The target is a DUF721 domain-containing protein from Bacteroidota.

Target sequence: MEKKKPTKMDKGMIISAIRLGFGEDVYKQYVEKEIAYSILPEILGPMVCRYIAEVKNRDGKLTIKITSGALKSNLIMQKNVLIIKINEKIGSKFVRDIVFL

Starting nanobody, numbered sequentially along the chain: QVQLQESGGGLVQAGGSLRVSCAASGRTFGINTMAWFRQAPGKEREFLAAMNRDGSTQYGDSVRGRFTISRDYAKNSVDLQLDGLRPEDTAVYYCAATYPLIILVGAEFYDYWGQGTQVTVSS

This is the structural model for those sequences.
Amino acid sequence: MEKKKPTKMDKGMIISAIRLGFGEDVYKQYVEKEIAYSILPEILGPMVCRYIAEVKNRDGKLTIKITSGALKSNLIMQKNVLIIKINEKIGSKFVRDIVFL
Amino acid sequence: QVQLQESGGGLVQAGGSLRVSCAASGRTFGINTMAWFRQAPGKEREFLAAMNRDGSTQYGDSVRGRFTISRDYAKNSVDLQLDGLRPEDTAVYYCAATYPLIILVGAEFYDYWGQGTQVTVSS
Repeated sequence: MEKKKPTKMDKGMIISAIRLGFGEDVYKQYVEKEIAYSILPEILGPMVCRYIAEVKNRDGKLTIKITSGALKSNLIMQKNVLIIKINEKIGSKFVRDIVFL
Repeated sequence: QVQLQESGGGLVQAGGSLRVSCAASGRTFGINTMAWFRQAPGKEREFLAAMNRDGSTQYGDSVRGRFTISRDYAKNSVDLQLDGLRPEDTAVYYCAATYPLIILVGAEFYDYWGQGTQVTVSS
């Protein structure tokens, strides 16, 4: 995980500010987009993320559609590690579970 | 852009031990996982062990409990201690590296490969 810089807010600071300033509905939508378009690419790299077709969040339960059987098997076996890494980047225990499709 | 160099292979009798090392050089920024694979003649590459930048590890089922992966931060290298060696462990041992922050099991997920080091275990 890269250390934040003084002139750039980290994801946790930005996410917290959105929750305080705009409320839960905007916060949840923002976090879902951050997971799909920023957090997962940081964790898995851009090449591996090409196998991820869709990311949806329902009250902390992520549904991730994966087009590679080998990747799906890997992520299923390491679900708890993935949850931890995602939540570390969010700055809270936002994700409680993941279902891989 | 990333060069991986294995060392430490050789000939050993069954029951013996070896330590293989992998040094990375070049444009290594962003590399988060280093792994060891092996390939015996006529077989596909087999995942043995990997270590993430955060220190987490994963082992293949066939070597769990016998092989130990470790990192030497001073040498920027990843080592694999091979204990309890058997003739069926005879193979070329490959170092591999990739970008994800989570360990993926499968040769198709690794971008950079070393040339390999031969380990031969005699009966």

All structures and changes in binding described here are computed predictions, and none has been confirmed by measurement.

## Step 1: P100→L

Set against the starting nanobody, which is the first reference, P100→L is predicted to bind less well. Proline and leucine at this CDR3 position both rest against target L44, but farther along the loop, binder I103 loses its backbone hydrogen bond to target Q78, and binder L104 leaves target V48 and L71. The bulkier side chain probably displaces its neighbors. Proline stays.

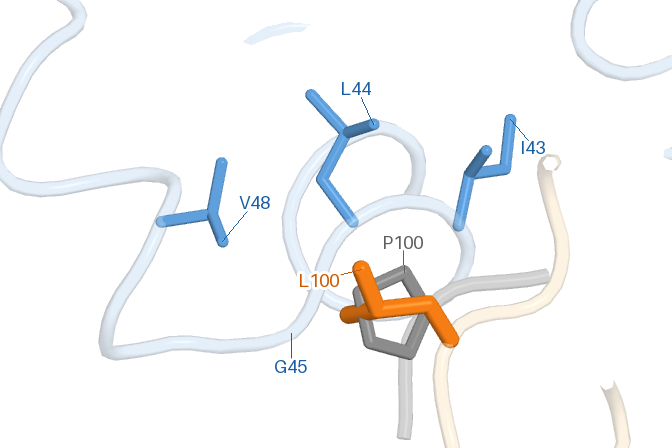
P100→L beside target I43, L44 and V48, with the old side chain in gray, the new one in orange and target residues in blue. Only one of the repeated predictions is pictured each time, with dashes for its possible hydrogen bonds; the text follows the consensus of the predictions, so the two can differ.

## Step 2: L104→M

The L104→M variant is predicted to bind less avidly than the reference. Leucine in this CDR3 position lies against target V48, L71 and N74, whereas methionine retains only L71. Binder I103 gains a backbone hydrogen bond to target N74, apparently too little compensation for the nonpolar contact lost in this particular loop. The reference is unchanged.

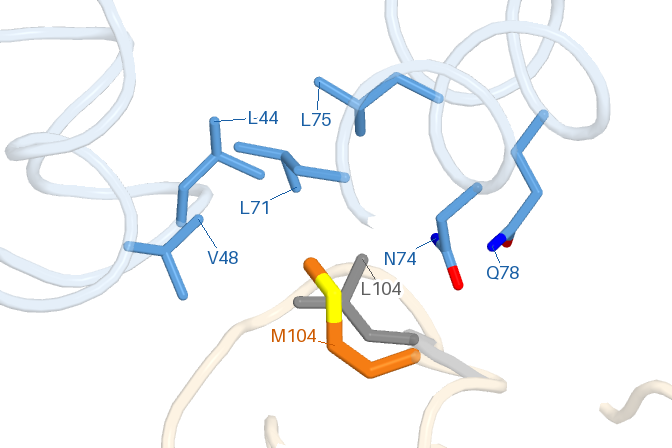
L104→M among target V48, L71 and N74.

## Step 3: I102→F/I103→A

The model suggests that I102→F/I103→A lowers affinity. Binder residue 102 shifts from target L44 to L75 and Q78, while A103 gives up the backbone hydrogen bond to Q78 and only grazes N74. Binder Y99 and F109 gain contacts, but L101 loses its hold on target I43, and D54 in CDR2 loses its salt bridge to target K85. The loop seems to be reseated, though either substitution could be responsible. Neither is kept.

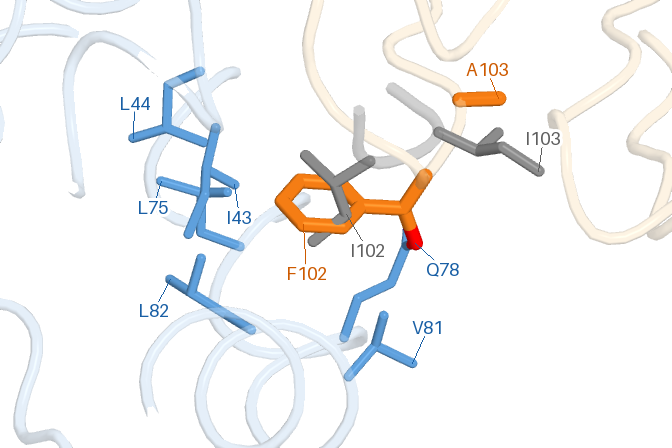
I102→F/I103→A near target L44, L75 and Q78.

## Step 4: P100→S

By the model's reckoning, the P100→S variant is a stronger binder than the reference. Serine preserves the contact with target L44, and binder F109 now reaches target V48 and Y51 in addition to A70 and L71. A small residue free of proline's ring constraint may let CDR3 settle more fully onto the helices, without the crowding suspected for leucine. This variant becomes the reference.

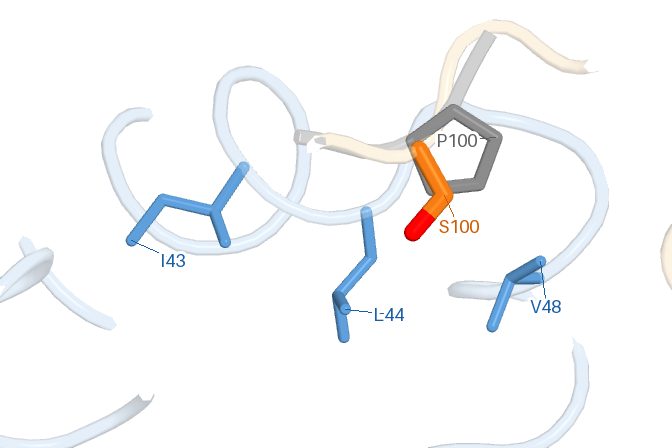
P100→S beside target I43, L44 and V48.

## Step 5: L101→R

Carrying L101→R, the binder forms a predicted interaction about as strong as that of the reference. Arginine keeps leucine's main-chain hydrogen bond with target I43 and its contacts with I43 and K85. It adds a hydrogen bond to the backbone of target E42, but brings positive charge close to target K89. The two effects may cancel, and leucine is retained.

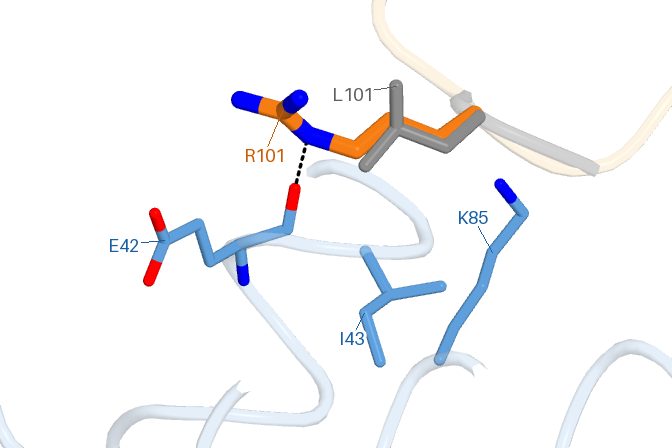
L101→R next to target E42, I43 and K85.

## Step 6: F29→S/S100→L

Between F29→S/S100→L and the reference, the prediction favors the reference by a wide margin. Binder residue 29, in CDR1, has no lasting target contact in either form. L100 still meets target L44, and binder L101 gains a backbone hydrogen bond to target K85, but the losses of step 1 recur: I103 releases target Q78, and L104 leaves V48 and L71. This implicates leucine, although F29→S may contribute. Both are discarded.

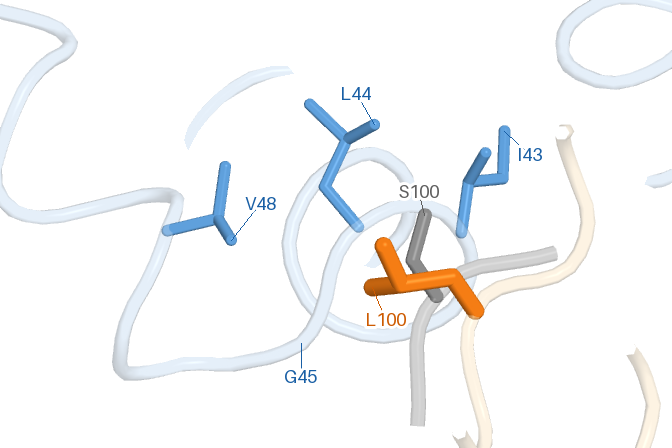
S100→L beside target I43, L44 and V48.

## Step 7: D54→R/F109→Y

The D54→R/F109→Y variant is expected to bind far less avidly than the reference. The model cannot place it reliably on the target, so its contacts are unknown. Arginine would replace an acid that pairs with target K85 by a like charge, and tyrosine would add a hydroxyl to the ring lying against target V48, Y51, A70 and L71. Either could be disruptive, and the reference stands.

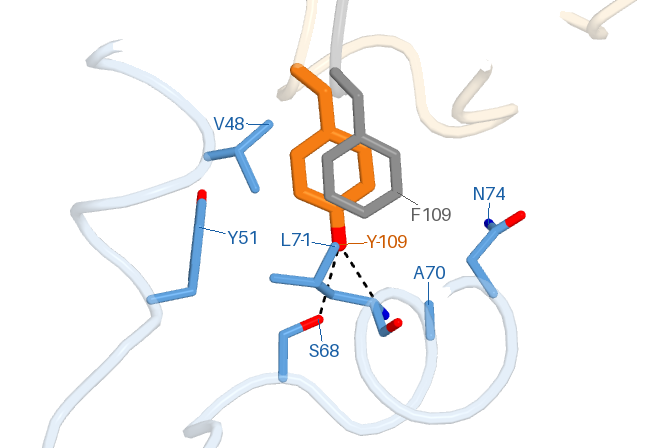
F109→Y with target V48, Y51, A70 and L71.

## Step 8: F109→V

According to the model, F109→V leaves affinity lower than before. Phenylalanine spans target V48, Y51, A70 and L71, while valine reaches V48 alone. Both are hydrophobic, so the difference probably lies in size and shape: a short, branched side chain cannot cover this broad patch. Phenylalanine remains.

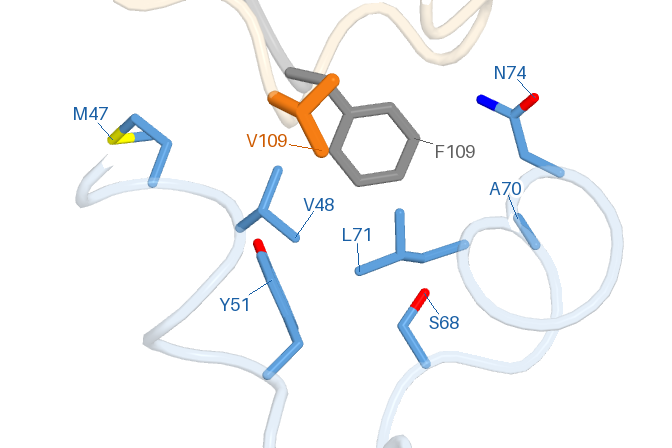
F109→V facing target V48, Y51, A70 and L71.

## Step 9: I102→L

The I102→L variant is computed to be a stronger binder than the reference. In the reference, isoleucine touches target I43, L44, Q78, V81 and K85; leucine keeps L44, V81 and K85. The contacts alone therefore do not explain the gain. Leucine branches one carbon farther from the backbone, which may let it fit between the target helices with less strain. It enters the reference.

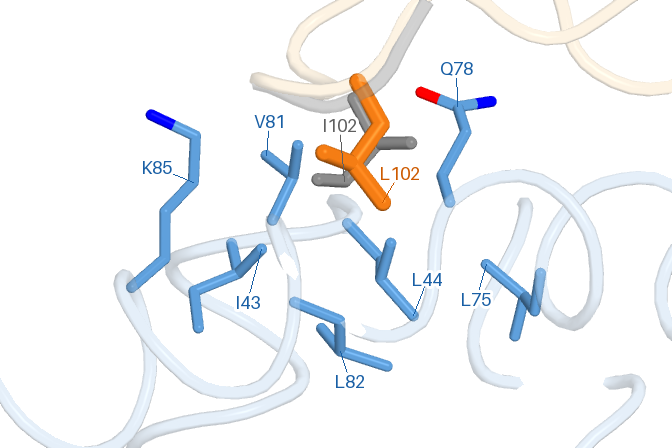
I102→L among target L44, Q78, V81 and K85.

## Step 10: T98→S/L101→K

With T98→S/L101→K, the binder's modelled interaction is stronger than that of the reference. Binder residue 98, near the start of CDR3, makes no persistent target contact before or after. K101 preserves the main-chain hydrogen bond with target I43 and the contacts with I43 and K85, and adds a salt bridge to target E42 despite the nearby charge of K89. Arginine formed no such bridge, making it a plausible source of the gain, but an indirect effect of S98 cannot be excluded. Both are carried forward.

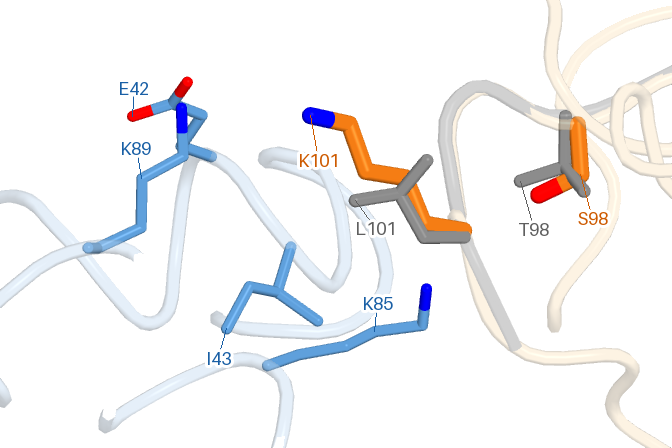
T98→S/L101→K with target E42, I43, K85 and K89.

## Step 11: K101→D/L102→N

Comparing K101→D/L102→N with the reference, the predicted advantage lies heavily with the reference. D101 keeps the main-chain bond to target I43 and exchanges the E42 salt bridge for one with K85, but no longer nestles against I43. N102 hydrogen-bonds to target Q78 and K85 while losing V81. The new polar bonds probably fail to repay the lost nonpolar contact and the cost of shedding water. Neither substitution is adopted.

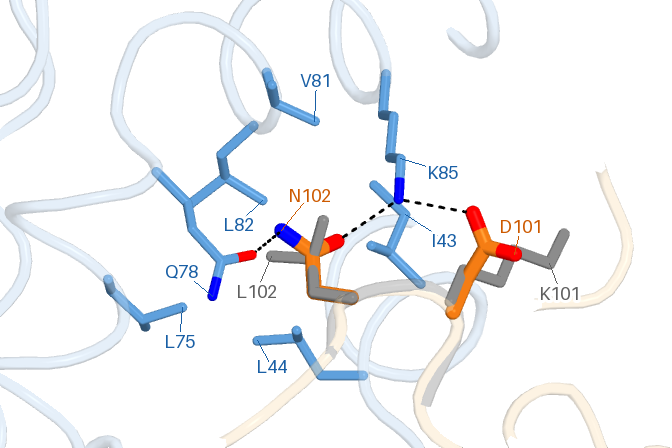
K101→D/L102→N near target I43, Q78, V81 and K85.

## Step 12: S100→L/L102→I

The S100→L/L102→I variant is expected to bind much less avidly than the reference. L100 still touches target L44, and I102 keeps L44 and K85 but misses V81. Binder I103 loses its bond to target Q78, and F109 withdraws from target V48 and Y51. The salt bridge from binder D54 to target K85 reappears, evidently without making up the difference. Each new residue has already fared worse in a single-substitution comparison, so both may contribute. The reference holds.

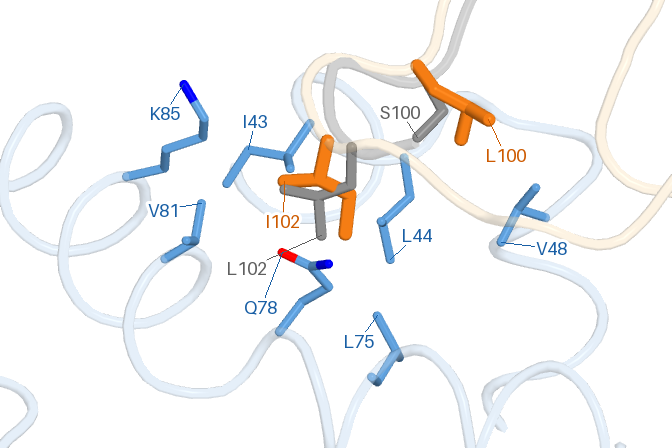
S100→L/L102→I near target L44, V81 and K85.

## Step 13: L104→M/Y110→F

The model indicates that L104→M/Y110→F raises affinity. Methionine now retains target V48, L71 and N74 and extends to L75. Binder residue 110 only brushes target M47, with or without its hydroxyl. Elsewhere in CDR3, Y99 gains contact with target P46, and E108 with target Y51.

The same methionine lost contacts and predicted affinity in step 2. Its flexible side chain may fit differently after the intervening loop substitutions, or F110 may supply the benefit; the pair does not separate these possibilities. Both join the reference.

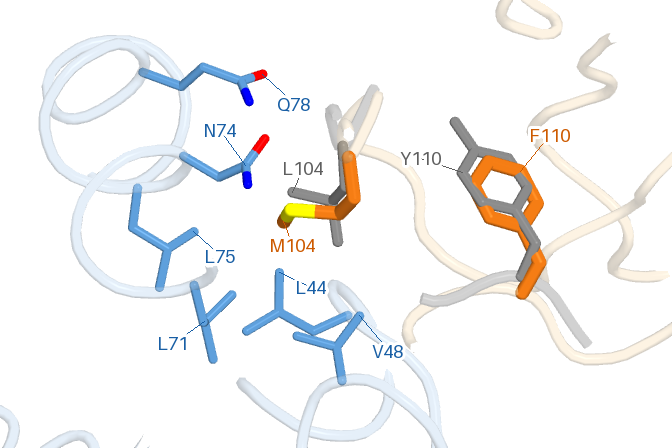
L104→M/Y110→F with target V48, L71, N74 and L75.

## Step 14: F109→W

By the model's estimate, the F109→W variant is a far weaker binder than the reference. Tryptophan keeps target Y51, A70 and L71 but loses V48, and binder E108 parts from Y51. Binder D54 gains a salt bridge to target K85, and S100 a hydrogen bond to the backbone of target L44, yet these do not rescue it. The larger ring probably cannot sit as phenylalanine does, and it is not kept.

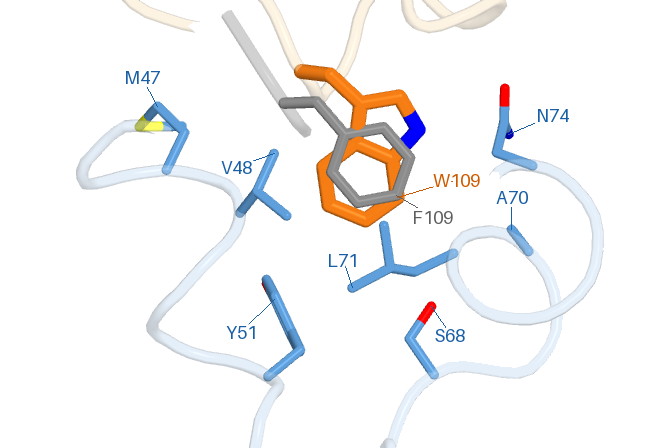
F109→W against target V48, Y51, A70 and L71.

## Step 15: F109→L

Carrying F109→L, the binder makes a weaker predicted interaction than the reference. Leucine reaches target V48, Y51 and L71 but not A70, and binder D111 loses target M47. Hydrogen bonds appear from the binder's I103 backbone to target N74 and from binder E108 to target S68. Like valine and tryptophan, leucine covers only part of the patch, suggesting that phenylalanine's flat ring is the closer match. The reference is unchanged.

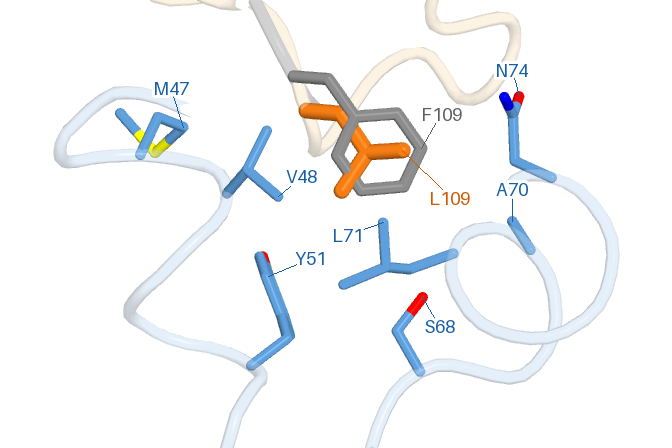
F109→L with target M47, V48, Y51, A70 and L71.

## Step 16: L102→I/E108→D

For L102→I/E108→D against the reference, the computed advantage goes strongly to the reference. Leucine here contacts target L44, V81, L82 and K85; isoleucine adds I43 and Q78 but loses V81. The shorter D108 merely skims target M47 and Y51, where glutamate rested against Y51. Step 9 already favored leucine over isoleucine, and shortening the acid may add to the cost. Both are dropped.

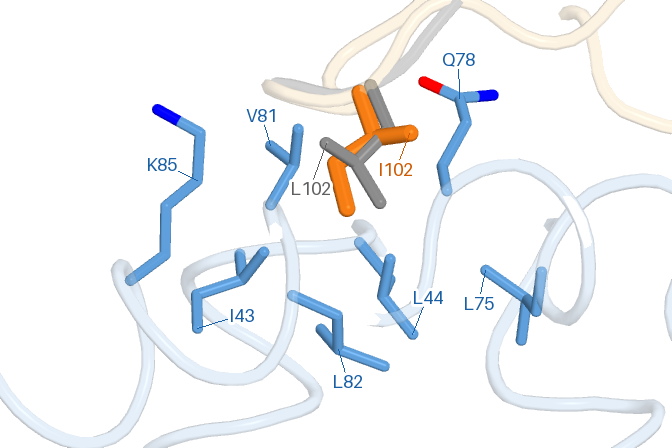
L102→I among target I43, L44, Q78, V81, L82 and K85.

## Step 17: N52→D/M104→F

The N52→D/M104→F variant is predicted to bind less tightly than the reference. Binder residue 52, in CDR2, has no stable target contact in either form. F104 keeps methionine's partners, target V48, L71, N74 and L75, and adds L44. Binder L102 meanwhile loses L44, while S100 gains a hydrogen bond to the L44 backbone. The ring may be crowding out L102, although the new charge at 52 could also matter. Neither is retained.

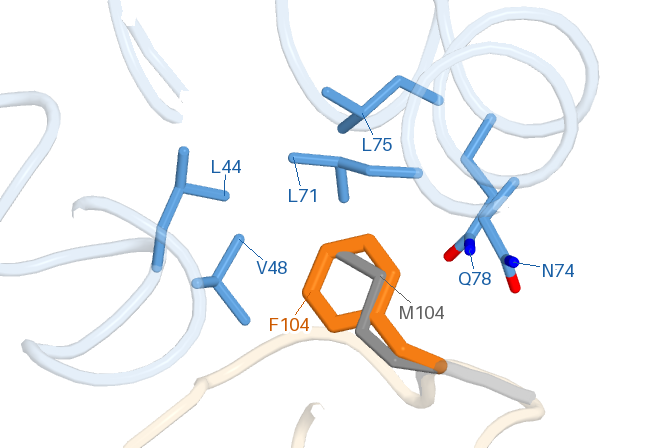
M104→F among target L44, V48, L71, N74 and L75.

## Step 18: F109→L/F110→L

The calculation suggests that F109→L/F110→L leaves predicted affinity far lower than before. L109 holds only target Y51 and L71, and L110, like its predecessor, scarcely meets target M47. Binder E108 again bonds to target S68, and D111 again loses M47. The predicted loss exceeds that of F109→L alone, so the ring at 110 may help support the loop despite its marginal target contact. Both phenylalanines stay.

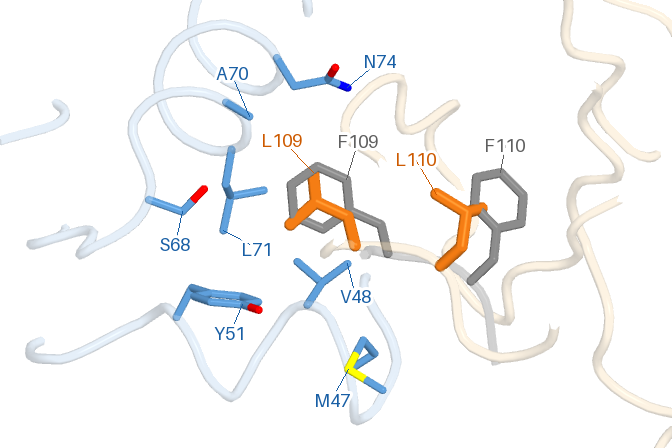
F109→L/F110→L near target M47, V48, Y51 and L71.

## Step 19: E108→Y/D111→I

In the model's assessment, the E108→Y/D111→I variant is a much weaker binder than the reference. No dependable bound arrangement emerges, so any explanation is tentative. In the reference, binder E108 lies against target Y51 and D111 against target M47. Replacing both acids with hydrophobic residues could alter the shape of CDR3 or its charge balance with the target. The pair is not adopted.

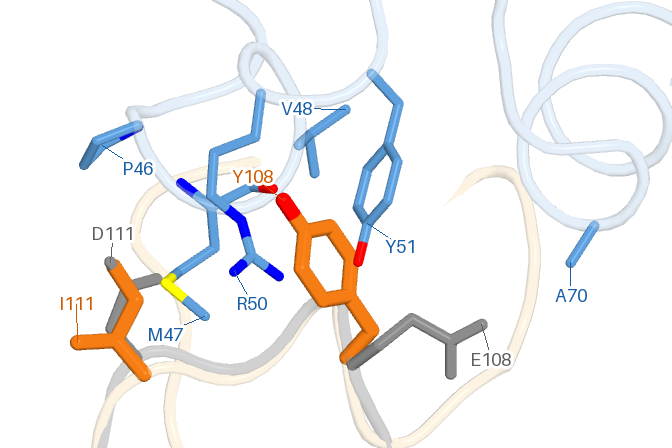
E108→Y/D111→I, laid onto the reference pose, near target M47, R50 and Y51.

## What the target favors

The best design is the reference established in step 13, carrying T98→S/P100→S/L101→K/I102→L/L104→M/Y110→F. It is predicted to bind far better than the starting nanobody, and its interface is modelled with confidence.

Final sequence: QVQLQESGGGLVQAGGSLRVSCAASGRTFGINTMAWFRQAPGKEREFLAAMNRDGSTQYGDSVRGRFTISRDYAKNSVDLQLDGLRPEDTAVYYCAASYSKLIMVGAEFFDYWGQGTQVTVSS

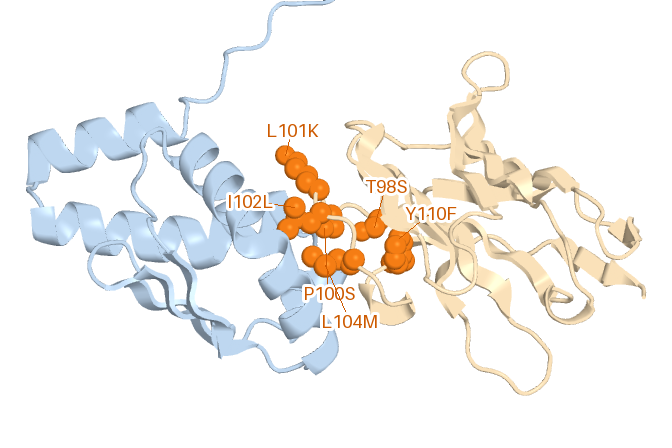
The whole final complex, with the target in pale blue, the binder in pale orange and side chains that differ from the start as orange spheres.

The predictions favor a CDR3 that lays closely fitted nonpolar side chains across the target's helices. Binder position 102 prefers leucine against target L44, V81, L82 and K85. Position 104 suits a flexible hydrophobic residue against target V48, L71, N74 and L75, though methionine is favored only in the later loop, together with F110. Position 109 prefers phenylalanine, which alone among the residues tried is seen to span target V48, Y51, A70 and L71.

Around these anchors, the predictions favor a small serine at 100 and preserved backbone hydrogen bonds from binder 101, 103 and 105 to target I43, Q78 and N74, respectively. Lysine at 101, introduced with S98, offers a long side chain to lie against target I43 and K85; its salt bridge to E42 is absent from the final model and should not be relied on. Binder Y99, E108 and D111 complete the interface at target P46, Y51 and M47.

The predictions argue against leucine at 100, isoleucine at 102, smaller or larger replacements for F109, and exchanging both acids at 108 and 111 for hydrophobic residues. They also discourage trading nonpolar fit for polar bonds, since several variants gain hydrogen bonds or salt bridges and still lose predicted affinity.